Substitutions in a minibinder against a DUF4367 domain-containing protein

The target, a DUF4367 domain-containing protein from Bacillaceae: MAKEIKYNHNSITISEIKEKVDFTVLTPQKISDDWTLDTKIKPWVMLHYMDSNDTKLLVAIHLRKGFPLSDDDFPYRQQVDINGNKGYFQEWEKSGEVDKSGDIITGGLLNWIQDGTSVEMNSFRLSKEQMLEIARSMK

The starting design, a 65-residue minibinder: QEYEIVEIKIESKDPNVKRLRNFILSMAYENVDPDEDTSTVDVTIYRADGSILATATVTFERVEQ

In silico complex, binder last:
């Protein structure tokens, strides 16, 4: 059963985006029920998942028509598997010692190609494990 | 309206922030001035704790359709 997407009032729907692009519009299937989706199509397709109040960006997913990725483009990133595709993950570093003293989540940047679509996922608030769970749910 | 990216300047102490180019451009694009041929937009990227991860300046130029 498909989960209903909570869009903010200024967004176009995933179905509308699919009508406007010439590549596969991948969407995450494992998203928290209380997250709000903010969509943009310019300058490229962007799926921005916001908190329940539509104020904090939790994860940004950018979709573009894909090119092959090269290891040379990501020399210092961890390699991960996303649905049989090679992905590249980089954690963000924090700048202050206070930021590392507690439970601050640093987030990261994840890139892969799936079904001819280049996916770039960025978060400053999710863990690597949360990002990978979302990424592996994309279809 | 179509725009070209003429210049992007990114300042950060994190050497990997250049990988945020697309995210930075997406934020800047929302603030282009549709009445000008050239727009320069400033962007600030914050960490979860409110500290600054990066600042950037993006220049867009309107193109003919």
């Amino acid at each position: 059963m498909a989960k209903e997407i909570k869009y903010n009032h200024n967004s176009i729907t995933i179905s509308e985006i699919k009508e406007k692009v010439d590549f596969t519009v991948l969407t995450p299937q494992k998203i928290s029920d209380d997250w709000t989706l903010d969509t943009k199509i310019k300058p490229w397709v962007m799926l921005h998942y916001m908190d329940s109040n539509d104020t904090k960006l939790l994860v940004a997913i950018h979709l573009r028509k894909g090119f092959p990725l090269s290891d040379d483009d990501f020399p210092y990133r961890q390699q991960v598997d996303i649905n049989g595709n090679k992905g590249y993950f980089q954690e963000w570093e924090k700048s202050g010692e206070v930021d590392k003293s507690g439970d601050i989540i640093t987030g990261g940047l994840l890139n892969w190609i799936q079904d001819g679509t280049s996916v770039e996922m960025n978060s400053f608030r999710l863990s690597k494990e949360q990002m990978l769970e979302i990424a592996r749910s994309m279809k | 309206q179509e725009y070209e990216i003429v210049e992007i300047k990114i300042e950060s102490k994190d050497p990997n922030v250049k990988r945020l180019r697309n995210f930075i451009l997406s934020m800047a694009y929302e603030n282009v001035d549709p009445d000008e041929d050239t727009s320069t937009v400033d962007v600030t990227i914050y960490r979860a704790d409110g500290s600054i991860l990066a600042t950037a300046t993006v220049t867009f130029e309107r193109v003919e359709q």

The site lies across the target's strands, which supply Lys40, Met46, Ala60, Leu109 and Glu120, and neighbouring loops, which supply Trp44, Leu57, Arg77, Trp92 to Glu97 and Phe124. The binder faces it with its first helix and nearby loops and strands.

Every structure and effect described here comes from computing and comparing predicted complexes, and none is measured. Each candidate is compared with the working design, the best so far. Substitutions always belong to the binder, and target residues are marked as such.

What does p.Phe23Asp + p.Ala48Gln do to the starting design?

Result: The pair is predicted to be highly damaging. Helix residue Phe23 rests on target Leu57, Ala60 and Phe124, while loop residue Ala48 only grazes the target. The candidate has no reliable placement. Burying a charge in a nonpolar patch is a likely cause, though the substitutions are not separated.

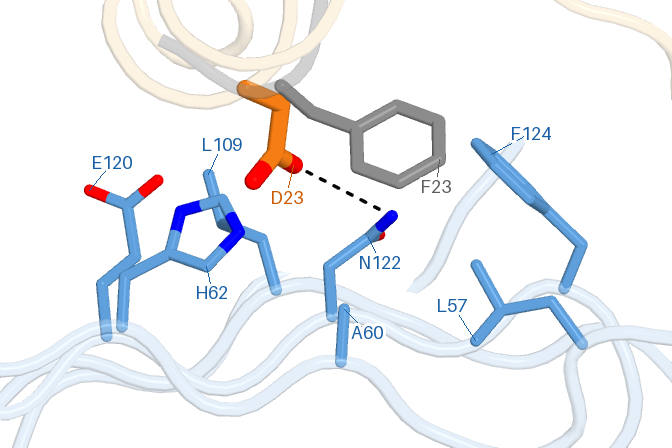
p.Phe23Asp near target Leu57, Ala60 and Phe124, with the old side chain gray, the new one orange and target residues blue. Each close-up shows one of several predicted models, with close polar atoms joined by dashes; the text counts only contacts that most of the models share.

How does p.Arg19Tyr + p.Phe23Gly fare?

Result: This candidate is expected to be a much weaker binder. In the working design, helix residue Arg19 hydrogen-bonds to the backbone of target Asp73 and lies against target Arg77 and Leu109. No dependable complex emerges after the change. Glycine removes the entire Phe23 side chain and may loosen the helix, but tyrosine could also contribute.

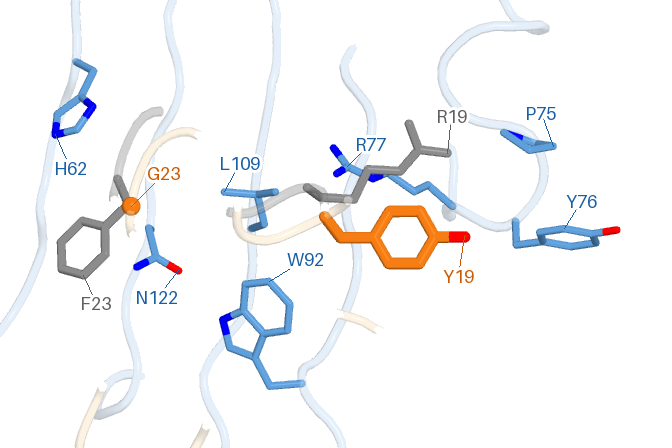
p.Arg19Tyr + p.Phe23Gly, laid onto the earlier design's pose, with target His62, Arg77, Trp92 and Leu109.

What happens with p.Arg19His?

Result: It is predicted to be neutral, and Arg19 stays. Histidine gives up the hydrogen bond and only brushes target Arg77, Leu109 and Glu120. It also takes a positive charge away from target Arg77, so loss and relief may cancel.

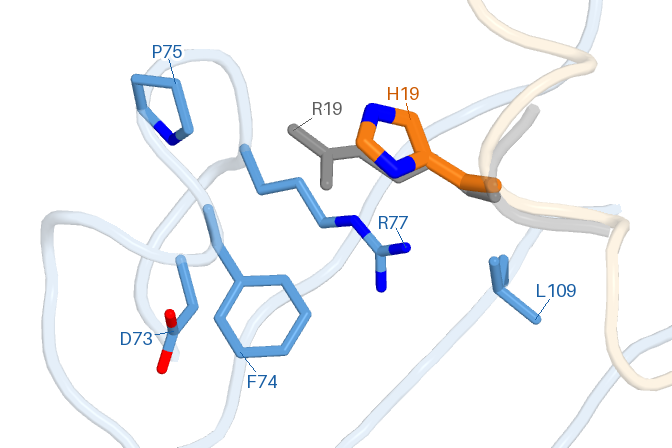
p.Arg19His beside target Asp73, Arg77 and Leu109.

What follows from p.Phe23Met + p.Ile45Val?

Result: Together they are expected to hurt. Phe23 and strand residue Ile45 both touch target Phe124, and the candidate's position is uncertain. Both replacements stay hydrophobic, but methionine lacks a flat ring and valine is shorter, so either might loosen the fit.

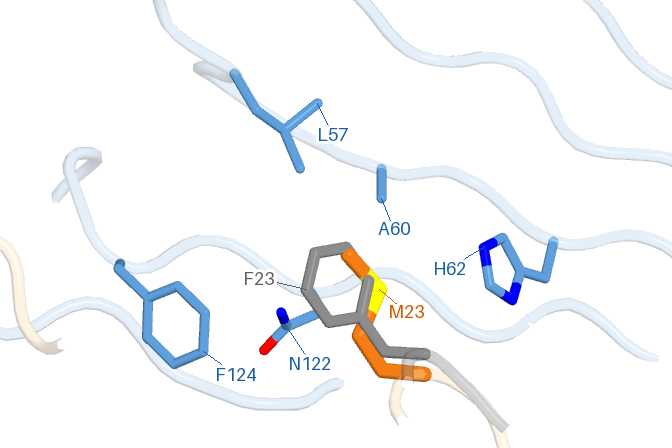
p.Phe23Met with target Leu57, Ala60 and Phe124.

How does the design respond to p.Leu20Tyr + p.Asn22Gly?

Result: The combination is predicted to be strongly deleterious. On the helix, Leu20 sits against target Trp92 and Phe124, while Asn22 meets target Trp44 and hydrogen-bonds to target Arg64. The candidate cannot be placed with confidence. Tyrosine may crowd the aromatic rings, and glycine cannot supply the side-chain bond.

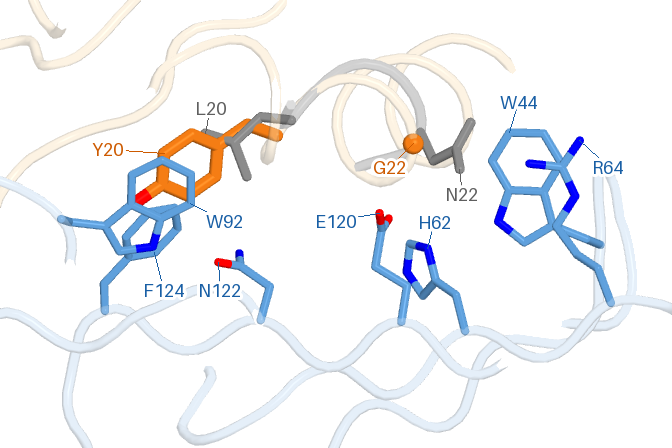
p.Leu20Tyr + p.Asn22Gly, laid onto the earlier design's pose, with target Trp44, Arg64, Trp92 and Phe124.

What is the effect of p.Arg47Glu?

Result: A much weaker binder is expected. Loop residue Arg47 leans on target Ser95, and with glutamate the complex is poorly defined. That contact alone does not explain so large an effect. The reversed charge may be repelled by acidic target residues nearby, such as Glu93 and Asp99.

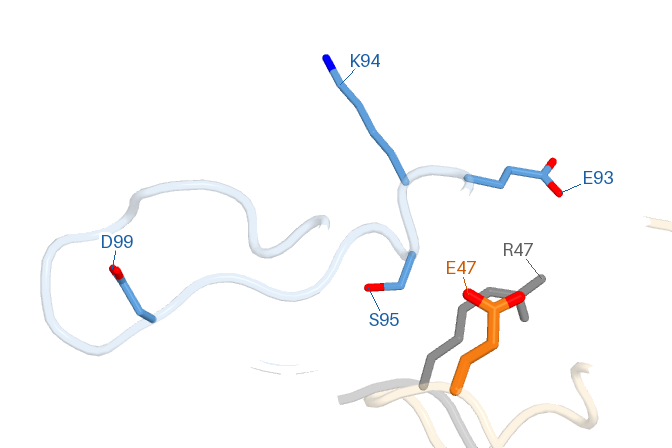
p.Arg47Glu near target Glu93, Lys94, Ser95 and Asp99.

What comes of p.Asn22Thr + p.Phe23Met?

Result: This pair is predicted to be very harmful. Asn22 against target Trp44 and Arg64, and Phe23 in its hydrophobic patch, give way to an uncertain arrangement. Threonine is shorter than asparagine and less suited to helices, which may compound the loss of the ring.

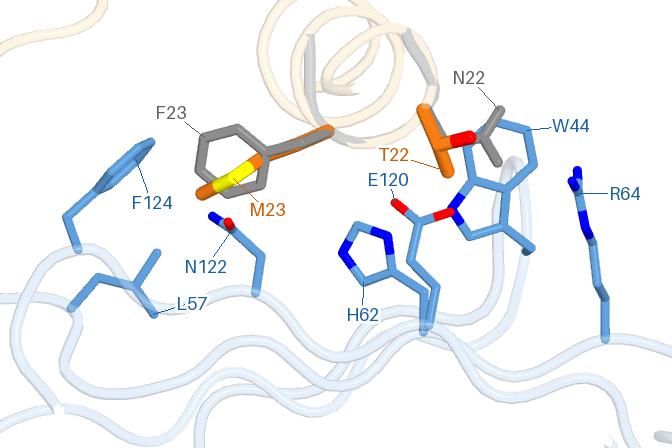
p.Asn22Thr + p.Phe23Met with target Trp44, Leu57, Arg64 and Phe124.

How does p.Asp14Ser + p.Ser26Glu compare?

Result: The candidate is expected to be a weaker binder. Loop residue Asp14 lightly touches target Trp92 and Glu93, and helix residue Ser26 fits against target Met46. No trustworthy pose remains. Glutamate may be too long and charged for the space by methionine, though the loop change could matter too.

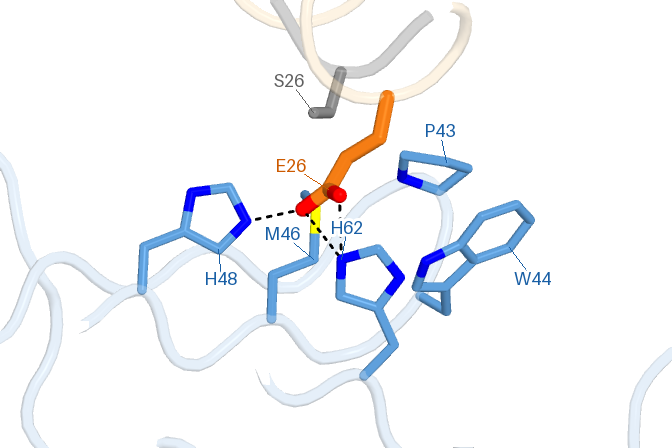
p.Ser26Glu near target Trp44, Met46 and His48.

What does p.Ile45Val do alone?

Result: It is predicted to be tolerated, and Ile45 stays. Valine still reaches target Phe124, so the extra carbon seems dispensable. This points to p.Phe23Met as the likelier problem in their earlier pairing.

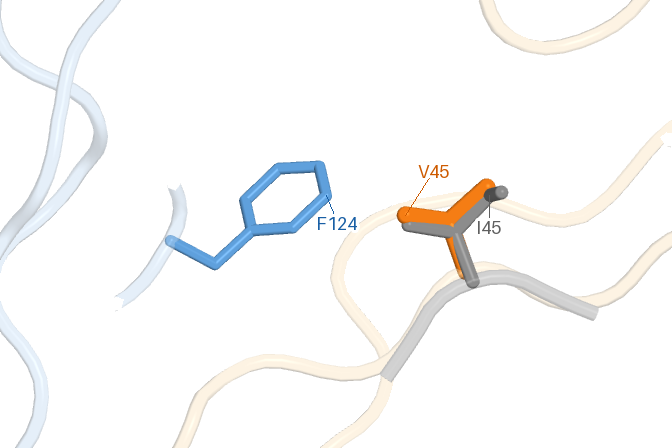
p.Ile45Val beside target Phe124.

What happens with p.Glu2Lys + p.Leu25Lys?

Result: The two lysines are predicted to be deleterious. Glu2, in a loop, is just within reach of target Lys42, and helix residue Leu25 lies on target Trp44. The candidate finds no convincing position. Charge repulsion at the first site and poorer hydrophobic cover at the second are both plausible.

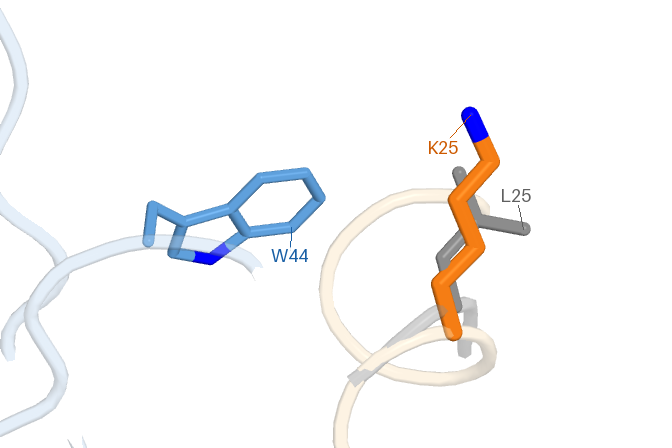
p.Leu25Lys beside target Trp44.

How does p.Arg19Ser + p.Leu25Ala fare?

Result: The pair is predicted to be harmless but no gain, and is not kept. Ser19 trades arginine's contacts for a hydrogen bond to target Gln90, with which binder Asn16 also gains a backbone bond. Ala25 hardly reaches target Trp44, and binder Arg47 leaves target Ser95. Gains and losses may balance.

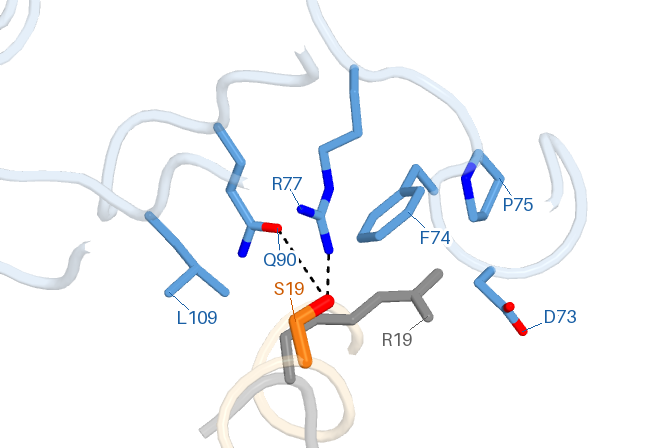
p.Arg19Ser with target Asp73, Arg77, Gln90 and Leu109.

What follows from p.Tyr29Lys + p.Arg47Lys?

Result: These substitutions are expected to hurt. Helix residue Tyr29 lies along target Lys42 and Pro43, and Arg47 meets target Ser95, but the candidate's contacts cannot be read reliably. Position 47 keeps its charge, whereas position 29 loses a ring and brings a positive charge toward target Lys42, making it the likelier cause.

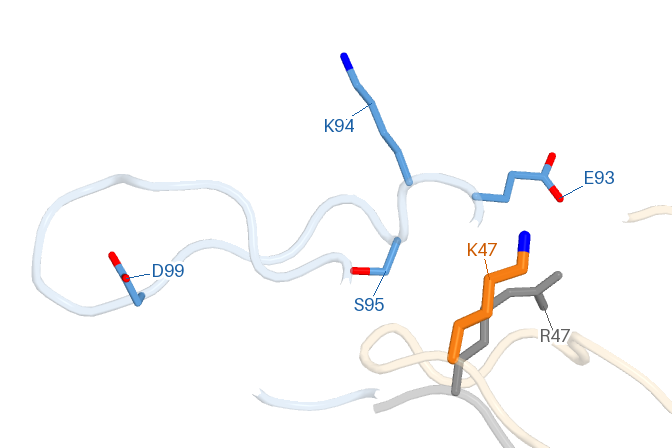
p.Arg47Lys near target Glu93, Lys94 and Ser95.

What is the effect of p.Arg19Gly + p.Leu25Ile?

Result: This candidate is expected to be a much stronger binder and becomes the working design. Gly19 loses the bond to target Asp73 and only skims target Arg77, Trp92 and Leu109. Ile25, like leucine, rests on target Trp44. Removing the charge beside target Arg77 cannot be the whole explanation, since histidine and serine did so without gain. The helix may settle better with no side chain at 19, or isoleucine may fit better, and neither is tested alone.

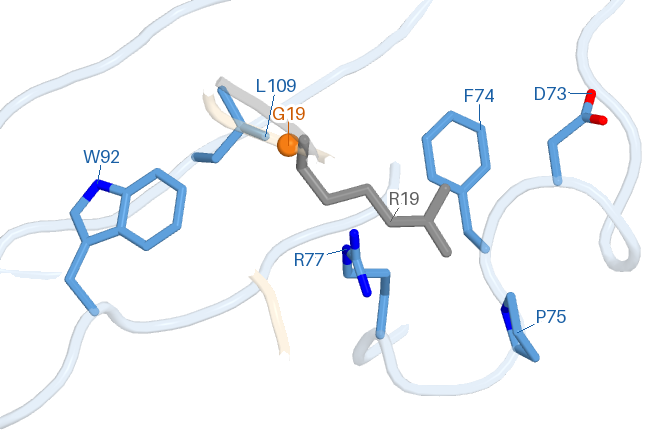
p.Arg19Gly with target Asp73, Arg77, Trp92 and Leu109.

How does the design respond to p.Phe23Trp + p.Asp49Gln?

Result: The change is predicted to be harmful. Trp23 keeps phenylalanine's partners and adds target His48 and His62. Loop residue Asp49 lies against target Ser95 and Glu97, whereas Gln49 retains only a slight touch on Glu97. The larger ring may fit awkwardly, or the lost loop contact may outweigh it.

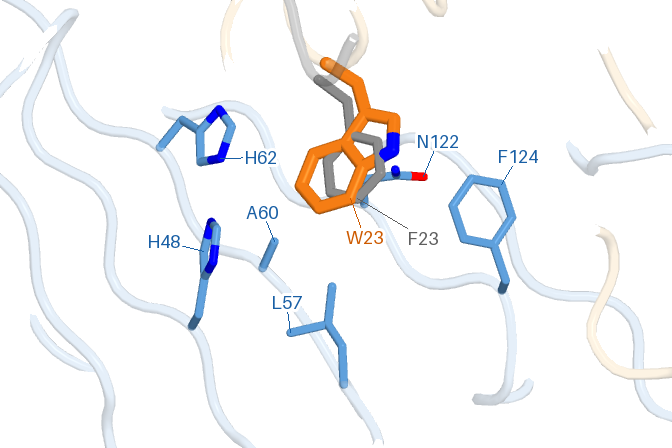
p.Phe23Trp with target His48, Leu57, Ala60, His62 and Phe124.

What comes of p.Tyr29Lys + p.Asp49Gly?

Result: The pair is predicted to be severely damaging. Lys29 loses target Lys42 and scarcely meets target Pro43, while Gly49 makes no lasting contact. Binder Asn22 also loses the hydrogen bond it makes to target Glu120 in the working design, suggesting that the disturbance spreads along the helix.

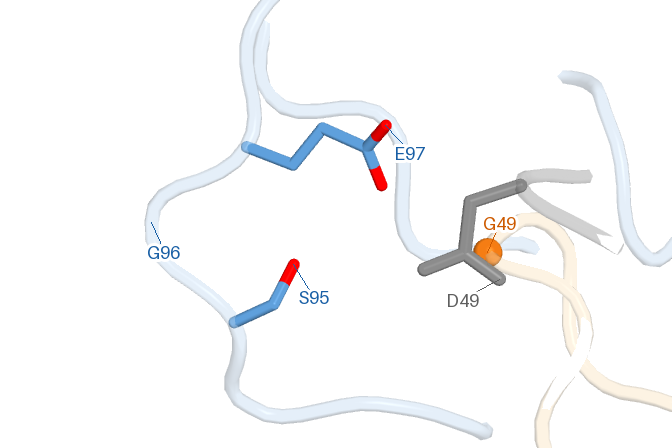
p.Asp49Gly near target Ser95, Gly96 and Glu97.

What does p.Tyr29Phe do?

Result: A weaker binder is expected. Phenylalanine lies on target Lys42 and Pro43 just as tyrosine does, so the contacts do not explain the loss. The hydroxyl is the only chemical difference, and its polarity may suit this edge of the site.

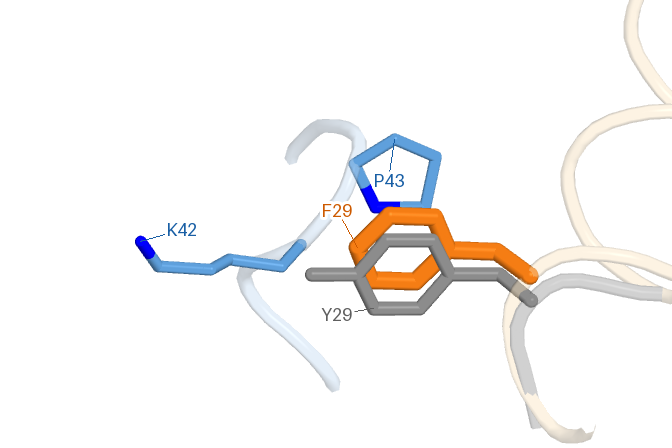
p.Tyr29Phe beside target Lys42 and Pro43.

How does p.Met27Gln + p.Arg47Lys compare?

Result: The pair is predicted to be beneficial, and both are carried forward. On the helix, Met27 has no stable target contact, while Gln27 grazes target His48. In the working design, Arg47 touches target Ser95 and forms a salt bridge with target Glu93. Lys47 keeps both and also packs against Glu93, and binder Asp49 gains target Gly96. The loops may fit more closely, though credit cannot be divided between the substitutions.

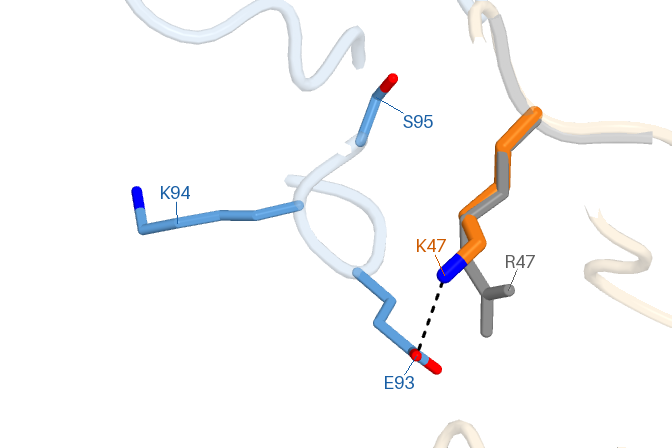
p.Arg47Lys with target Glu93, Lys94 and Ser95.

What happens with p.Ser12Gly?

Result: It is expected to help and joins the working design. This loop position makes no persistent target contact before or after, so contacts offer no explanation. Glycine permits more backbone shapes and may ease the loop leading into the helix.

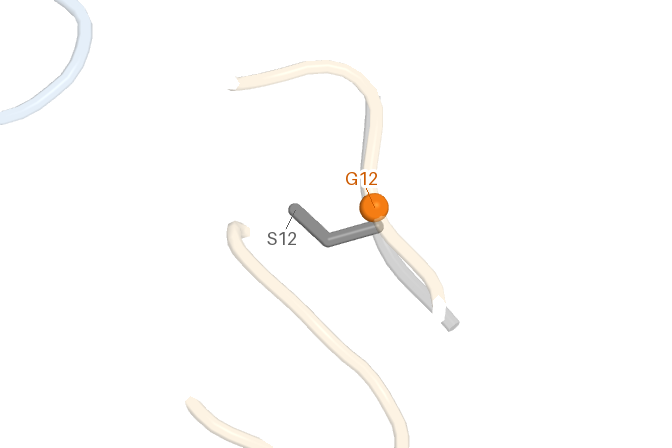
p.Ser12Gly, with no target residue close enough to be drawn.

What follows from p.Glu2Asp + p.Glu64Pro?

Result: The pair is predicted to be neutral and is not kept. Glu2 forms a salt bridge with target Lys42 in the working design, and the shorter Asp2 preserves it. Position 64, in the binder's tail, stays clear of the target with either residue.

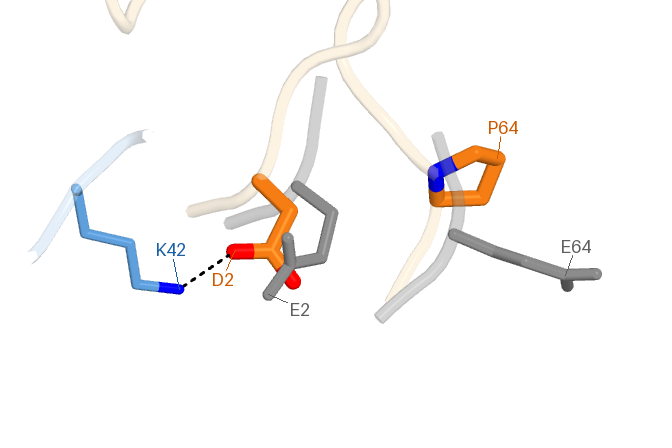
p.Glu2Asp + p.Glu64Pro, with target Lys42.

The best design overall carries p.Ser12Gly + p.Arg19Gly + p.Leu25Ile + p.Met27Gln + p.Arg47Lys. It is expected to be a much stronger binder than the start, and its interface is predicted with confidence.

Its sequence: QEYEIVEIKIEGKDPNVKGLRNFIISQAYENVDPDEDTSTVDVTIYKADGSILATATVTFERVEQ

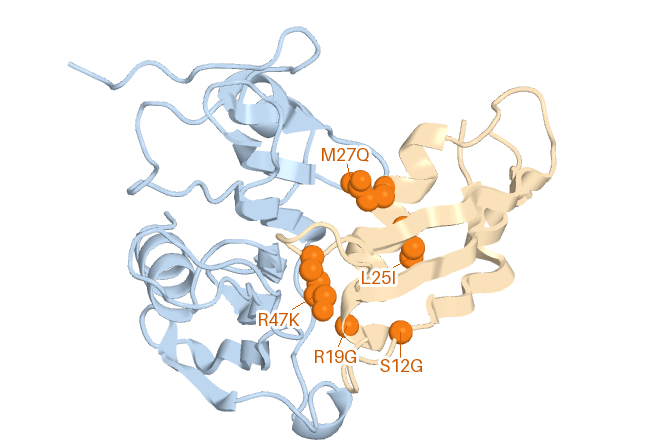
The whole final complex, with the target pale blue, the binder pale orange and side chains that differ from the start as orange spheres.

For this target, the predictions favor a hydrophobic centre: binder Phe23 on target Leu57, Ala60 and Phe124, supported by Leu20, Leu53 and either isoleucine or valine at 45. Every candidate replacing Phe23 is predicted to be weaker, though each has a second substitution. Along the helix, they favor glycine at 19 together with isoleucine at 25 on target Trp44, Asn22 bonding to target Glu120, a small Ser26 by target Met46, and tyrosine over phenylalanine at 29.

Around this centre, they favor complementary charges: binder Glu30 with target Lys40, an acid at 2 with target Lys42, and lysine at 47, adopted alongside Gln27, with target Glu93. Asp49 follows the target's loop from Ser95 to Glu97, and Gly12 appears to help indirectly. The clearest thing to avoid is glutamate at 47. Paired substitutions also argue against charge or a cavity at 23, extra bulk at 20 or 26, lysine at 2, 25 or 29, and replacing Asn22 or Asp49.